The target is the DNA repair protein Rad50 from Arcobacteraceae, possibly a single domain of it: MENIKIKLKDVIQTVMIPESQEFIKELKEVLKKEEQIENDINALVDMKSFIIELQDIISAIDKNLLSDAEAEEIYNKINHMLEEHEDEH

The starting binder is a nanobody, numbered sequentially rather than by an antibody scheme: QLQLVESGGGLVQAGGSLRLSCTASGFTNVMGWFRQGPGKEREFVASIGRSGLRTYYADSVKGRFTISRDNAKNTLYLQMNSLKSEDTAVYYCAASLSNNAVYEEDFEYWGKGTRVTVSS

Predicted structure:
Amino acid sequence: MENIKIKLKDVIQTVMIPESQEFIKELKEVLKKEEQIENDINALVDMKSFIIELQDIISAIDKNLLSDAEAEEIYNKINHMLEEHEDEH
Amino acid sequence: QLQLVESGGGLVQAGGSLRLSCTASGFTNVMGWFRQGPGKEREFVASIGRSGLRTYYADSVKGRFTISRDNAKNTLYLQMNSLKSEDTAVYYCAASLSNNAVYEEDFEYWGKGTRVTVSS
Repeated sequence: MENIKIKLKDVIQTVMIPESQEFIKELKEVLKKEEQIENDINALVDMKSFIIELQDIISAIDKNLLSDAEAEEIYNKINHMLEEHEDEH
Repeated sequence: QLQLVESGGGLVQAGGSLRLSCTASGFTNVMGWFRQGPGKEREFVASIGRSGLRTYYADSVKGRFTISRDNAKNTLYLQMNSLKSEDTAVYYCAASLSNNAVYEEDFEYWGKGTRVTVSS
């Protein structure tokens, strides 16, 4: 129960945010070299929004505004995302 | 112009279930469901961020309704279970390009609505 909030915060801070920041860095390099196309701009906006969502989850945990049930649901969604990502190179 | 088209409304008995869909014609960030019952103001039902990690629900539907989305299909869903007569309303799909839409006025794009009638 409390363990799930600790696990969720850990995976967000140590995996999700750093990987998202690296993806943004790569996307910005692509946009500097090529004409900005709508899909690349939308991908950047989407990833920045994702980081903000992750930060909001951490804030909710720190303020005791997130229940264990909500945390478990989010944790499961993140694990699903990570499993799909691991199958790619 | 971004268009939102709802489907899945209909007549259903109390205690029953119904699934609403909304297809967007392009990119969306926060998406949500609002509803307007007979003689009432339009009210918030549920919203979901682009990633699907965070969902928000009105207290009156928590535990009964589930919002979800499939970004590959540009489609938003609302699974409505344990329906009550007070759930009778026109349900509207709404979307924002912003990642922080919360209130009705934060949503720039709206569907025409789909009618849900819950009979007792």

All structures and binding outcomes here are computed, and none is measured.

## Candidate 1

Q: How would R54L/N99H/Y103G change the starting binder's engagement with the target?

A: It strengthens predicted engagement. Binder His99 rests against target Ile52, which Asn99 only grazed. Binder Leu54 meets target Ile57 as arginine did, and position 103 has no lasting contact either way. The histidine ring may help, but the three mutations arrive together. This design becomes the reference, the best so far, on which the next candidate is built.

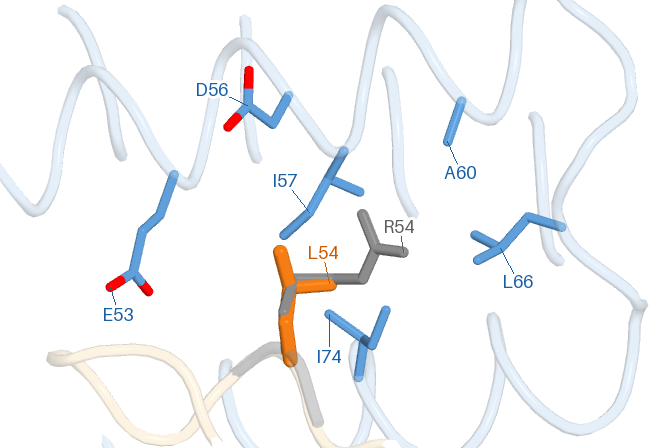
R54L near target Glu53, Ile57 and Ile74, with the old side chain gray, the new one orange and target residues blue. Only one of the repeated predictions is pictured each time, with dashes for its possible hydrogen bonds; the text follows the consensus of the predictions, so the two can differ.

## Candidate 2

Q: If the reference acquires G52L, which direction would binding move?

A: Downward, the prediction says. Binder Gly52 makes a backbone hydrogen bond to target Lys77, and with leucine no reliable binding arrangement emerges. Glycine may allow a backbone shape that leucine resists. Gly52 stays.

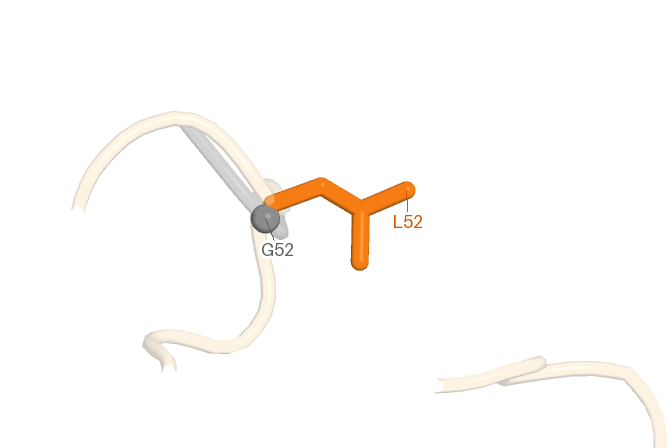
G52L, with no target residue close enough to draw.

## Candidate 3

Q: Is the H99D variant better, worse, or the same as the reference for binding?

A: Worse, as modelled. Binder His99 lies against target Ile52, whereas the variant cannot be placed with confidence. Aspartate probably suits that hydrophobic neighbor poorly and may be repelled by target Asp56. We keep His99.

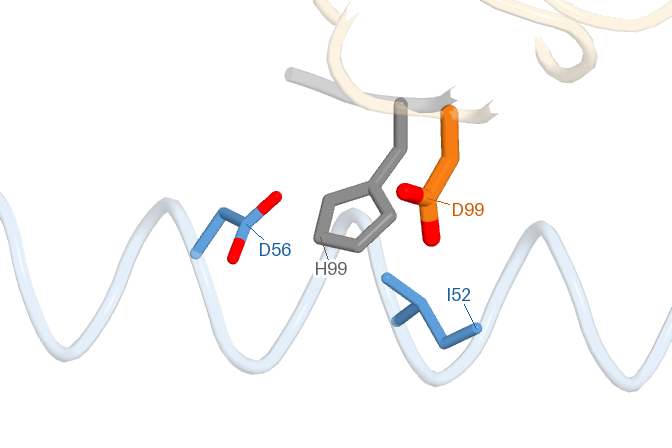
H99D beside target Ile52 and Asp56.

## Candidate 4

Q: How would R50P change engagement?

A: It greatly weakens predicted engagement. Binder Arg50 forms a salt bridge with target Asp46 and a backbone hydrogen bond to target Glu53. Proline has neither a charge nor a backbone NH, which may explain why no convincing complex results. Arg50 remains.

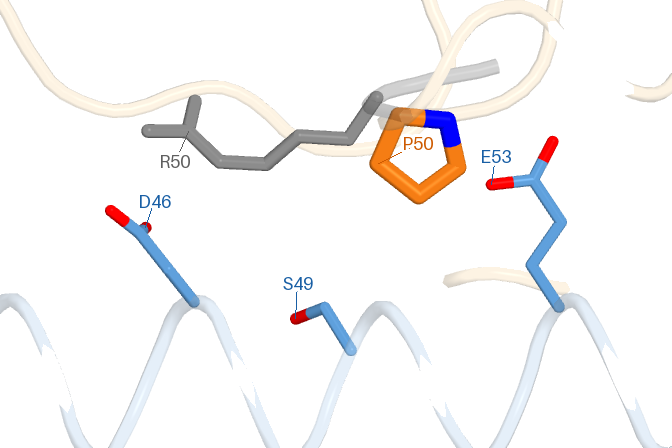
R50P near target Asp46, Ser49 and Glu53.

## Candidate 5

Q: Suppose the reference acquires N29S/G49M/L97R. Where would binding move?

A: Probably nowhere; the prediction stays about flat. Binder Met49 presses on target Glu53, which glycine only brushed, and binder Leu54 gains target Ile74. Binder Ser29 skims target Ser49 and Glu53 as asparagine did, and position 97 still lacks a steady partner. The added contacts bring no evident net benefit, so the reference stands.

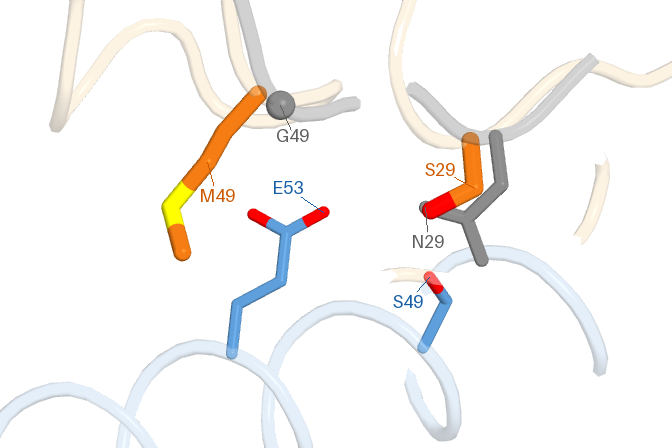
N29S and G49M with target Ser49 and Glu53.

## Candidate 6

Q: Does L54Y bind better than the reference, worse, or the same?

A: Far worse, by prediction. Binder Leu54 sits against target Ile57, but the tyrosine variant finds no dependable fit. An aromatic ring may be too bulky or rigid here. The mutation is dropped.

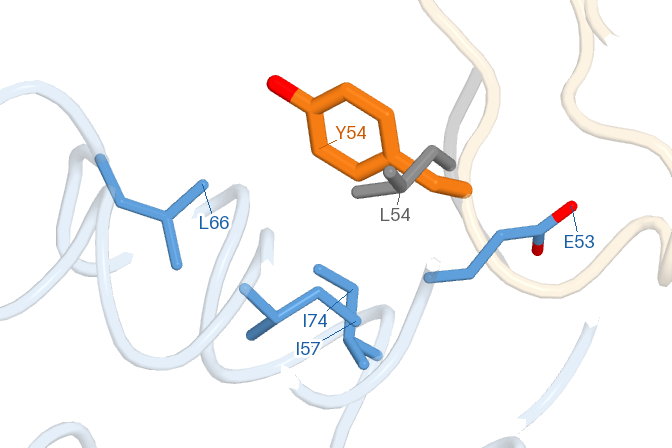
L54Y among target Glu53, Ile57, Leu66 and Ile74.

## Candidate 7

Q: What would L54R do to engagement?

A: It strengthens modelled engagement. Binder Arg54, the starting residue, keeps the contact with target Ile57, and binder His99 now also lies against target Ser49. Arginine plausibly packs with its long stem while its charge suits this acidic surface. This becomes the reference, and it suggests that the first candidate improved despite R54L, through N99H, Y103G or both.

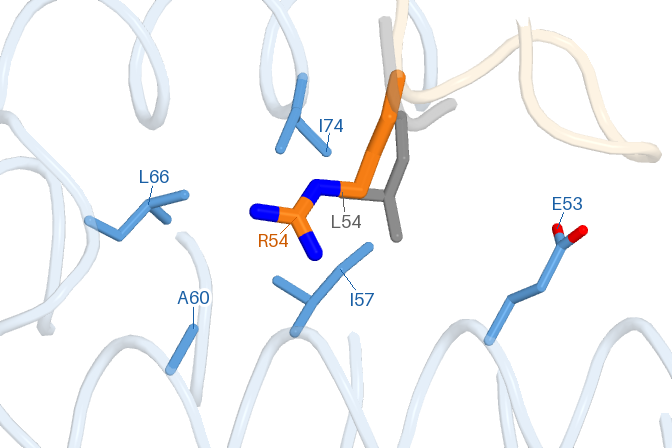
L54R near target Glu53, Ile57 and Ile74.

## Candidate 8

Q: If the reference takes on S51L/R54F/T55Y, which way would binding go?

A: Sharply downward, as computed. In the reference, binder Ser51 touches target Phe50 and hydrogen-bonds to target Glu53 through both side chain and backbone. Binder Arg54 meets target Ile57, while binder Thr55 grazes target Glu73 and Lys77. The variant has no trustworthy placement. Losing the serine hydroxyl and adding bulk could both hurt, but we cannot single out one mutation. None is kept.

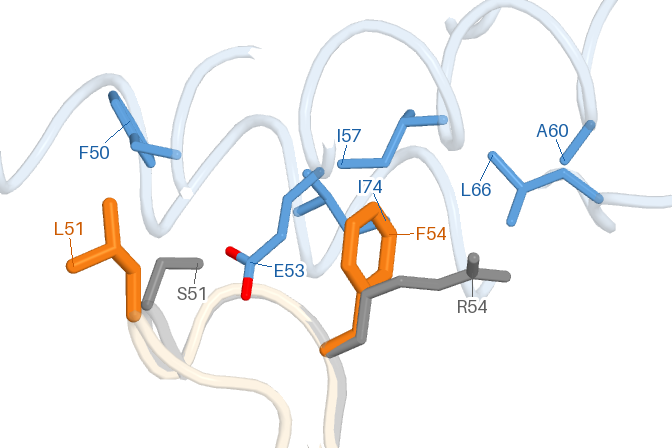
S51L and R54F laid onto the reference's pose, near target Phe50, Glu53 and Ile57.

## Candidate 9

Q: With binder Arg54 in place, is R50P better, worse, or the same?

A: Far worse in predicted binding. Binder Arg50 holds target Asp46 and Glu53, and proline again leaves the complex uncertain. Arginine at position 54 apparently cannot compensate, so the reference is unchanged.

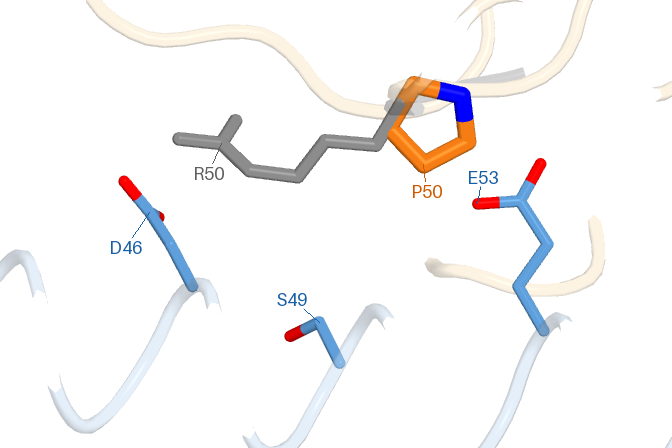
R50P with target Asp46, Ser49 and Glu53.

## Candidate 10

Q: How would L53Y alter engagement?

A: It severely weakens computed engagement. Binder Leu53 nestles among target Phe50, Ile57, Ile74, Lys77, Ile78 and Met81, with a backbone hydrogen bond to that lysine. Tyrosine yields no credible arrangement, probably because it is too large and polar for this mostly hydrophobic pocket between helices. Leu53 stays.

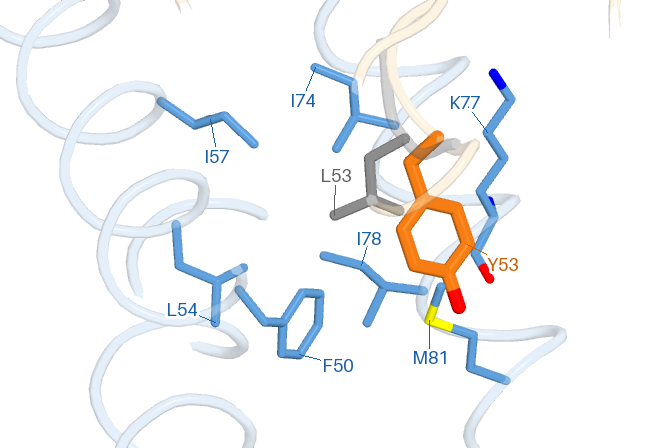
L53Y laid onto the reference's pose, among target Phe50, Ile57, Ile74, Lys77, Ile78 and Met81.

## Candidate 11

Q: Imagine the current reference acquires G52L. Which direction would binding move?

A: Downward is the expectation. This time binder Leu52 keeps the backbone bond to target Lys77, and target Glu70 gains a salt bridge with binder Arg54 and a hydrogen bond with binder Tyr56. These contacts do not explain the decline. We retain Gly52.

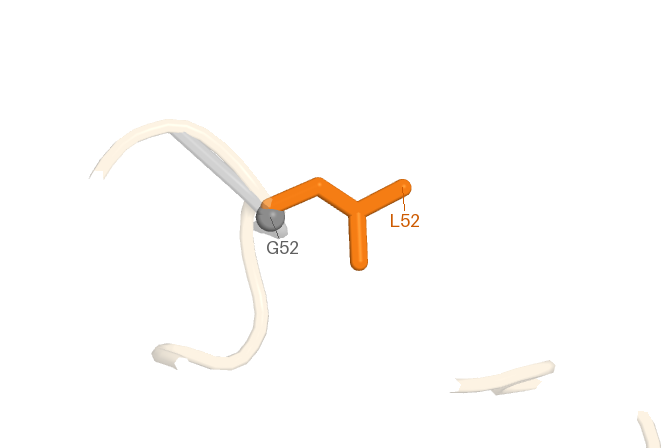
G52L, with no target residue near enough to show.

## Candidate 12

Q: Is G49N better, worse, or the same as the reference?

A: Better, the prediction says. Binder Asn49 settles against target Glu53, which glycine hardly reached, although binder Leu53 loses target Met81. Methionine also reached that glutamate, with no net gain in its triple mutant, so a compact polar side chain may suit the spot better. G49N joins the reference.

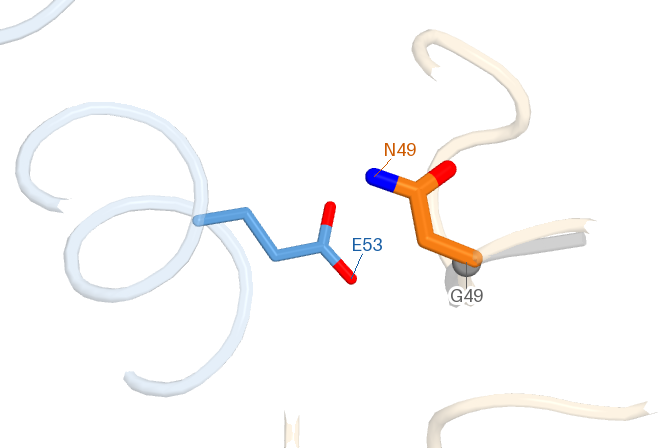
G49N beside target Glu53.

## Candidate 13

Q: How would R50K affect engagement?

A: It weakens predicted engagement. Binder Lys50 preserves the backbone bond to target Glu53 but loses the salt bridge with target Asp46. Positive charge alone seems insufficient, and arginine's longer reach and forked tip probably matter. Arg50 is kept.

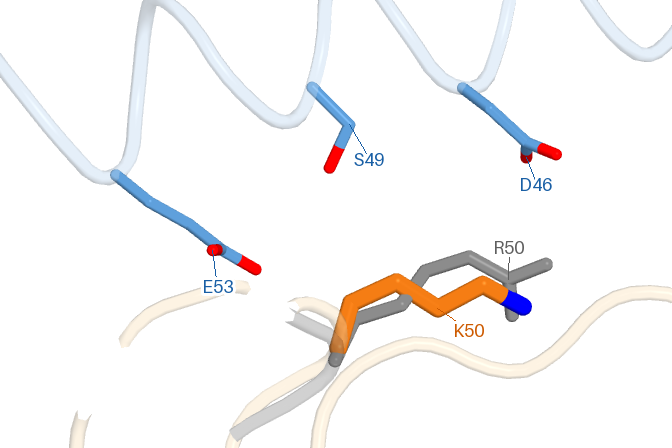
R50K near target Asp46, Ser49 and Glu53.

## Candidate 14

Q: If the reference acquires Y56N, where would binding go?

A: Probably nowhere; modelled binding is about level. Binder Tyr56 hydrogen-bonds to target Glu70, whereas Asn56 has no persistent contact. That bond appears to contribute little, perhaps because water can replace it. The reference keeps Tyr56.

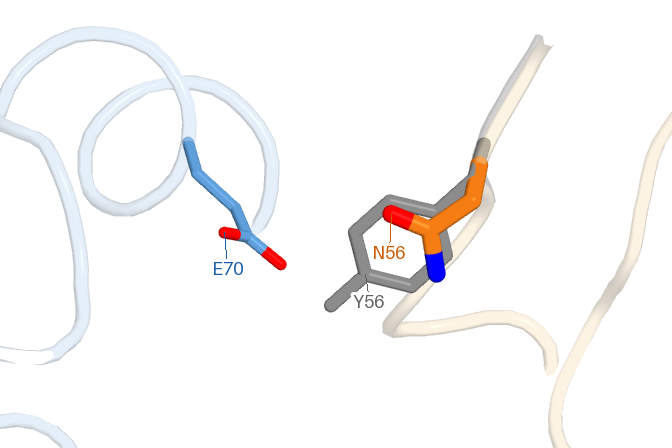
Y56N beside target Glu70.

## Candidate 15

Q: With binder Asn49 present, is L53Y better, worse, or the same?

A: Far worse, as computed. Binder Leu53 now contacts target Phe50, Lys77 and Ile78, and tyrosine again gives no reliable complex. Although leucine's contacts have narrowed, the pocket seems no more open to a ring. Leu53 remains.

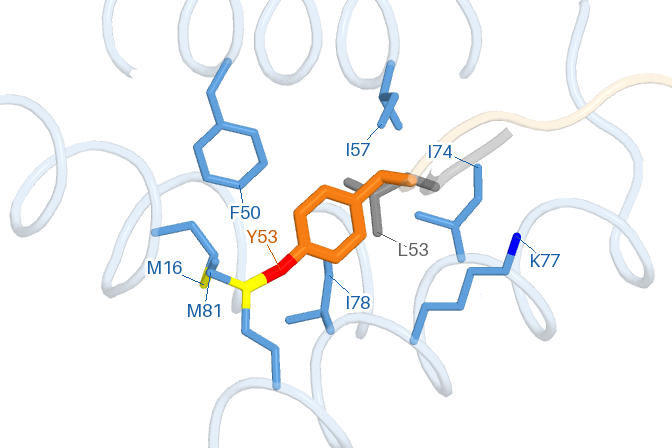
L53Y among target Phe50, Ile74, Lys77 and Ile78.

## Candidate 16

Q: How would R54Y change engagement?

A: It greatly weakens expected engagement. Binder Arg54 leans on target Ile74, while Tyr54 reaches both that residue and target Ile57, so lost packing does not explain the result. Losing the charge may matter, but tyrosine also fares far worse than neutral leucine, which suggests a problem of shape too. Arg54 stays.

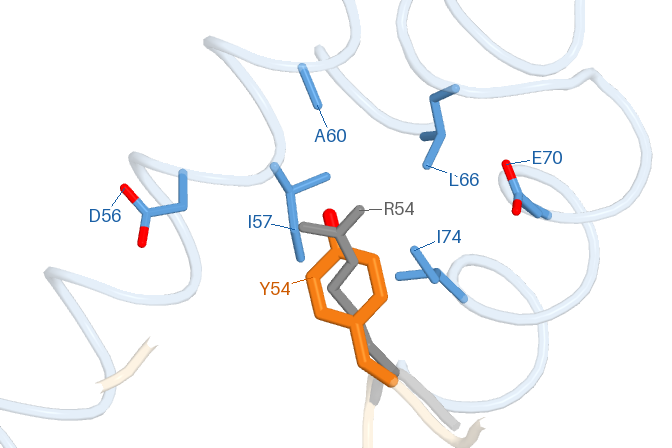
R54Y near target Ile57, Glu70 and Ile74.

## Candidate 17

Q: Suppose the reference acquires L53W. Which way would binding move?

A: Steeply downward, by prediction. Binder Leu53 fits against target Phe50, Lys77 and Ile78, but the tryptophan variant cannot be positioned convincingly. Since tryptophan is largely hydrophobic, size and shape are the likelier problem for both aromatics. The reference stands.

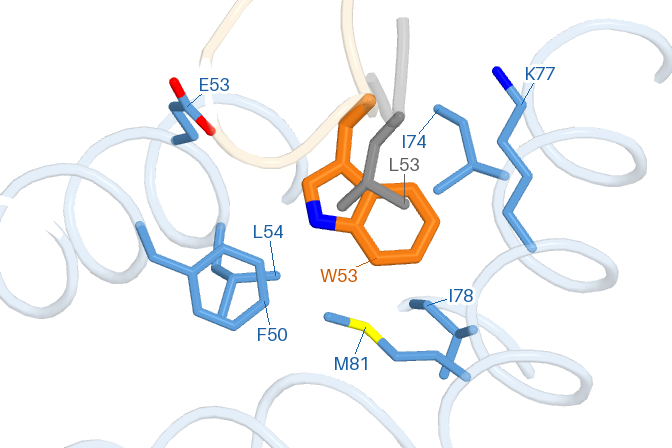
L53W among target Phe50, Lys77, Ile78 and Met81.

## What the target wants

The best design overall is candidate 12, carrying G49N/N99H/Y103G relative to the start: QLQLVESGGGLVQAGGSLRLSCTASGFTNVMGWFRQGPGKEREFVASINRSGLRTYYADSVKGRFTISRDNAKNTLYLQMNSLKSEDTAVYYCAASLSHNAVGEEDFEYWGKGTRVTVSS

It is predicted to bind far better than the start, with moderate confidence in the modelled interface.

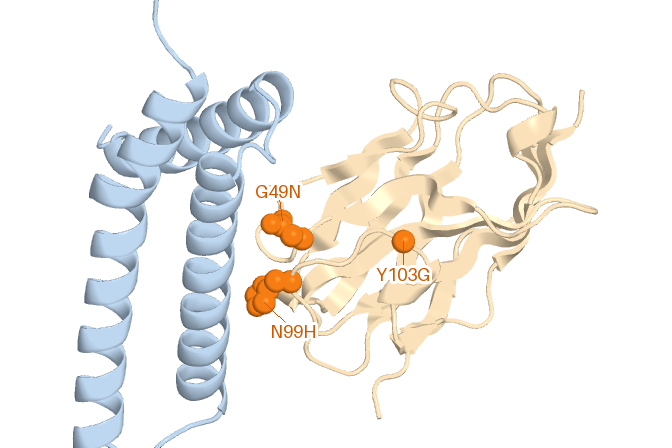
The final complex, with the target pale blue, the binder pale orange and side chains that differ from the start as orange spheres.

The predictions favor an interface centered on binder residues 50 to 54. They favor Arg50 for its salt bridge to target Asp46, glycine at 52 with its backbone bond to target Lys77, and Leu53 in the pocket lined by target Phe50, Lys77 and Ile78. At binder position 54, near target Ile57 and Ile74, they prefer arginine to leucine. Binder Ser51 hydrogen-bonds to target Glu53, though it is never varied alone.

Around this core, they favor binder Asn49 against target Glu53 and binder His99 against target Ser49 and Ile52. Binder Tyr56 seems replaceable, and the separate effect of binder Gly103 is unknown. In the binder, the predictions argue against aromatic rings at 53 or 54, proline or lysine at 50, leucine at 52 and aspartate at 99.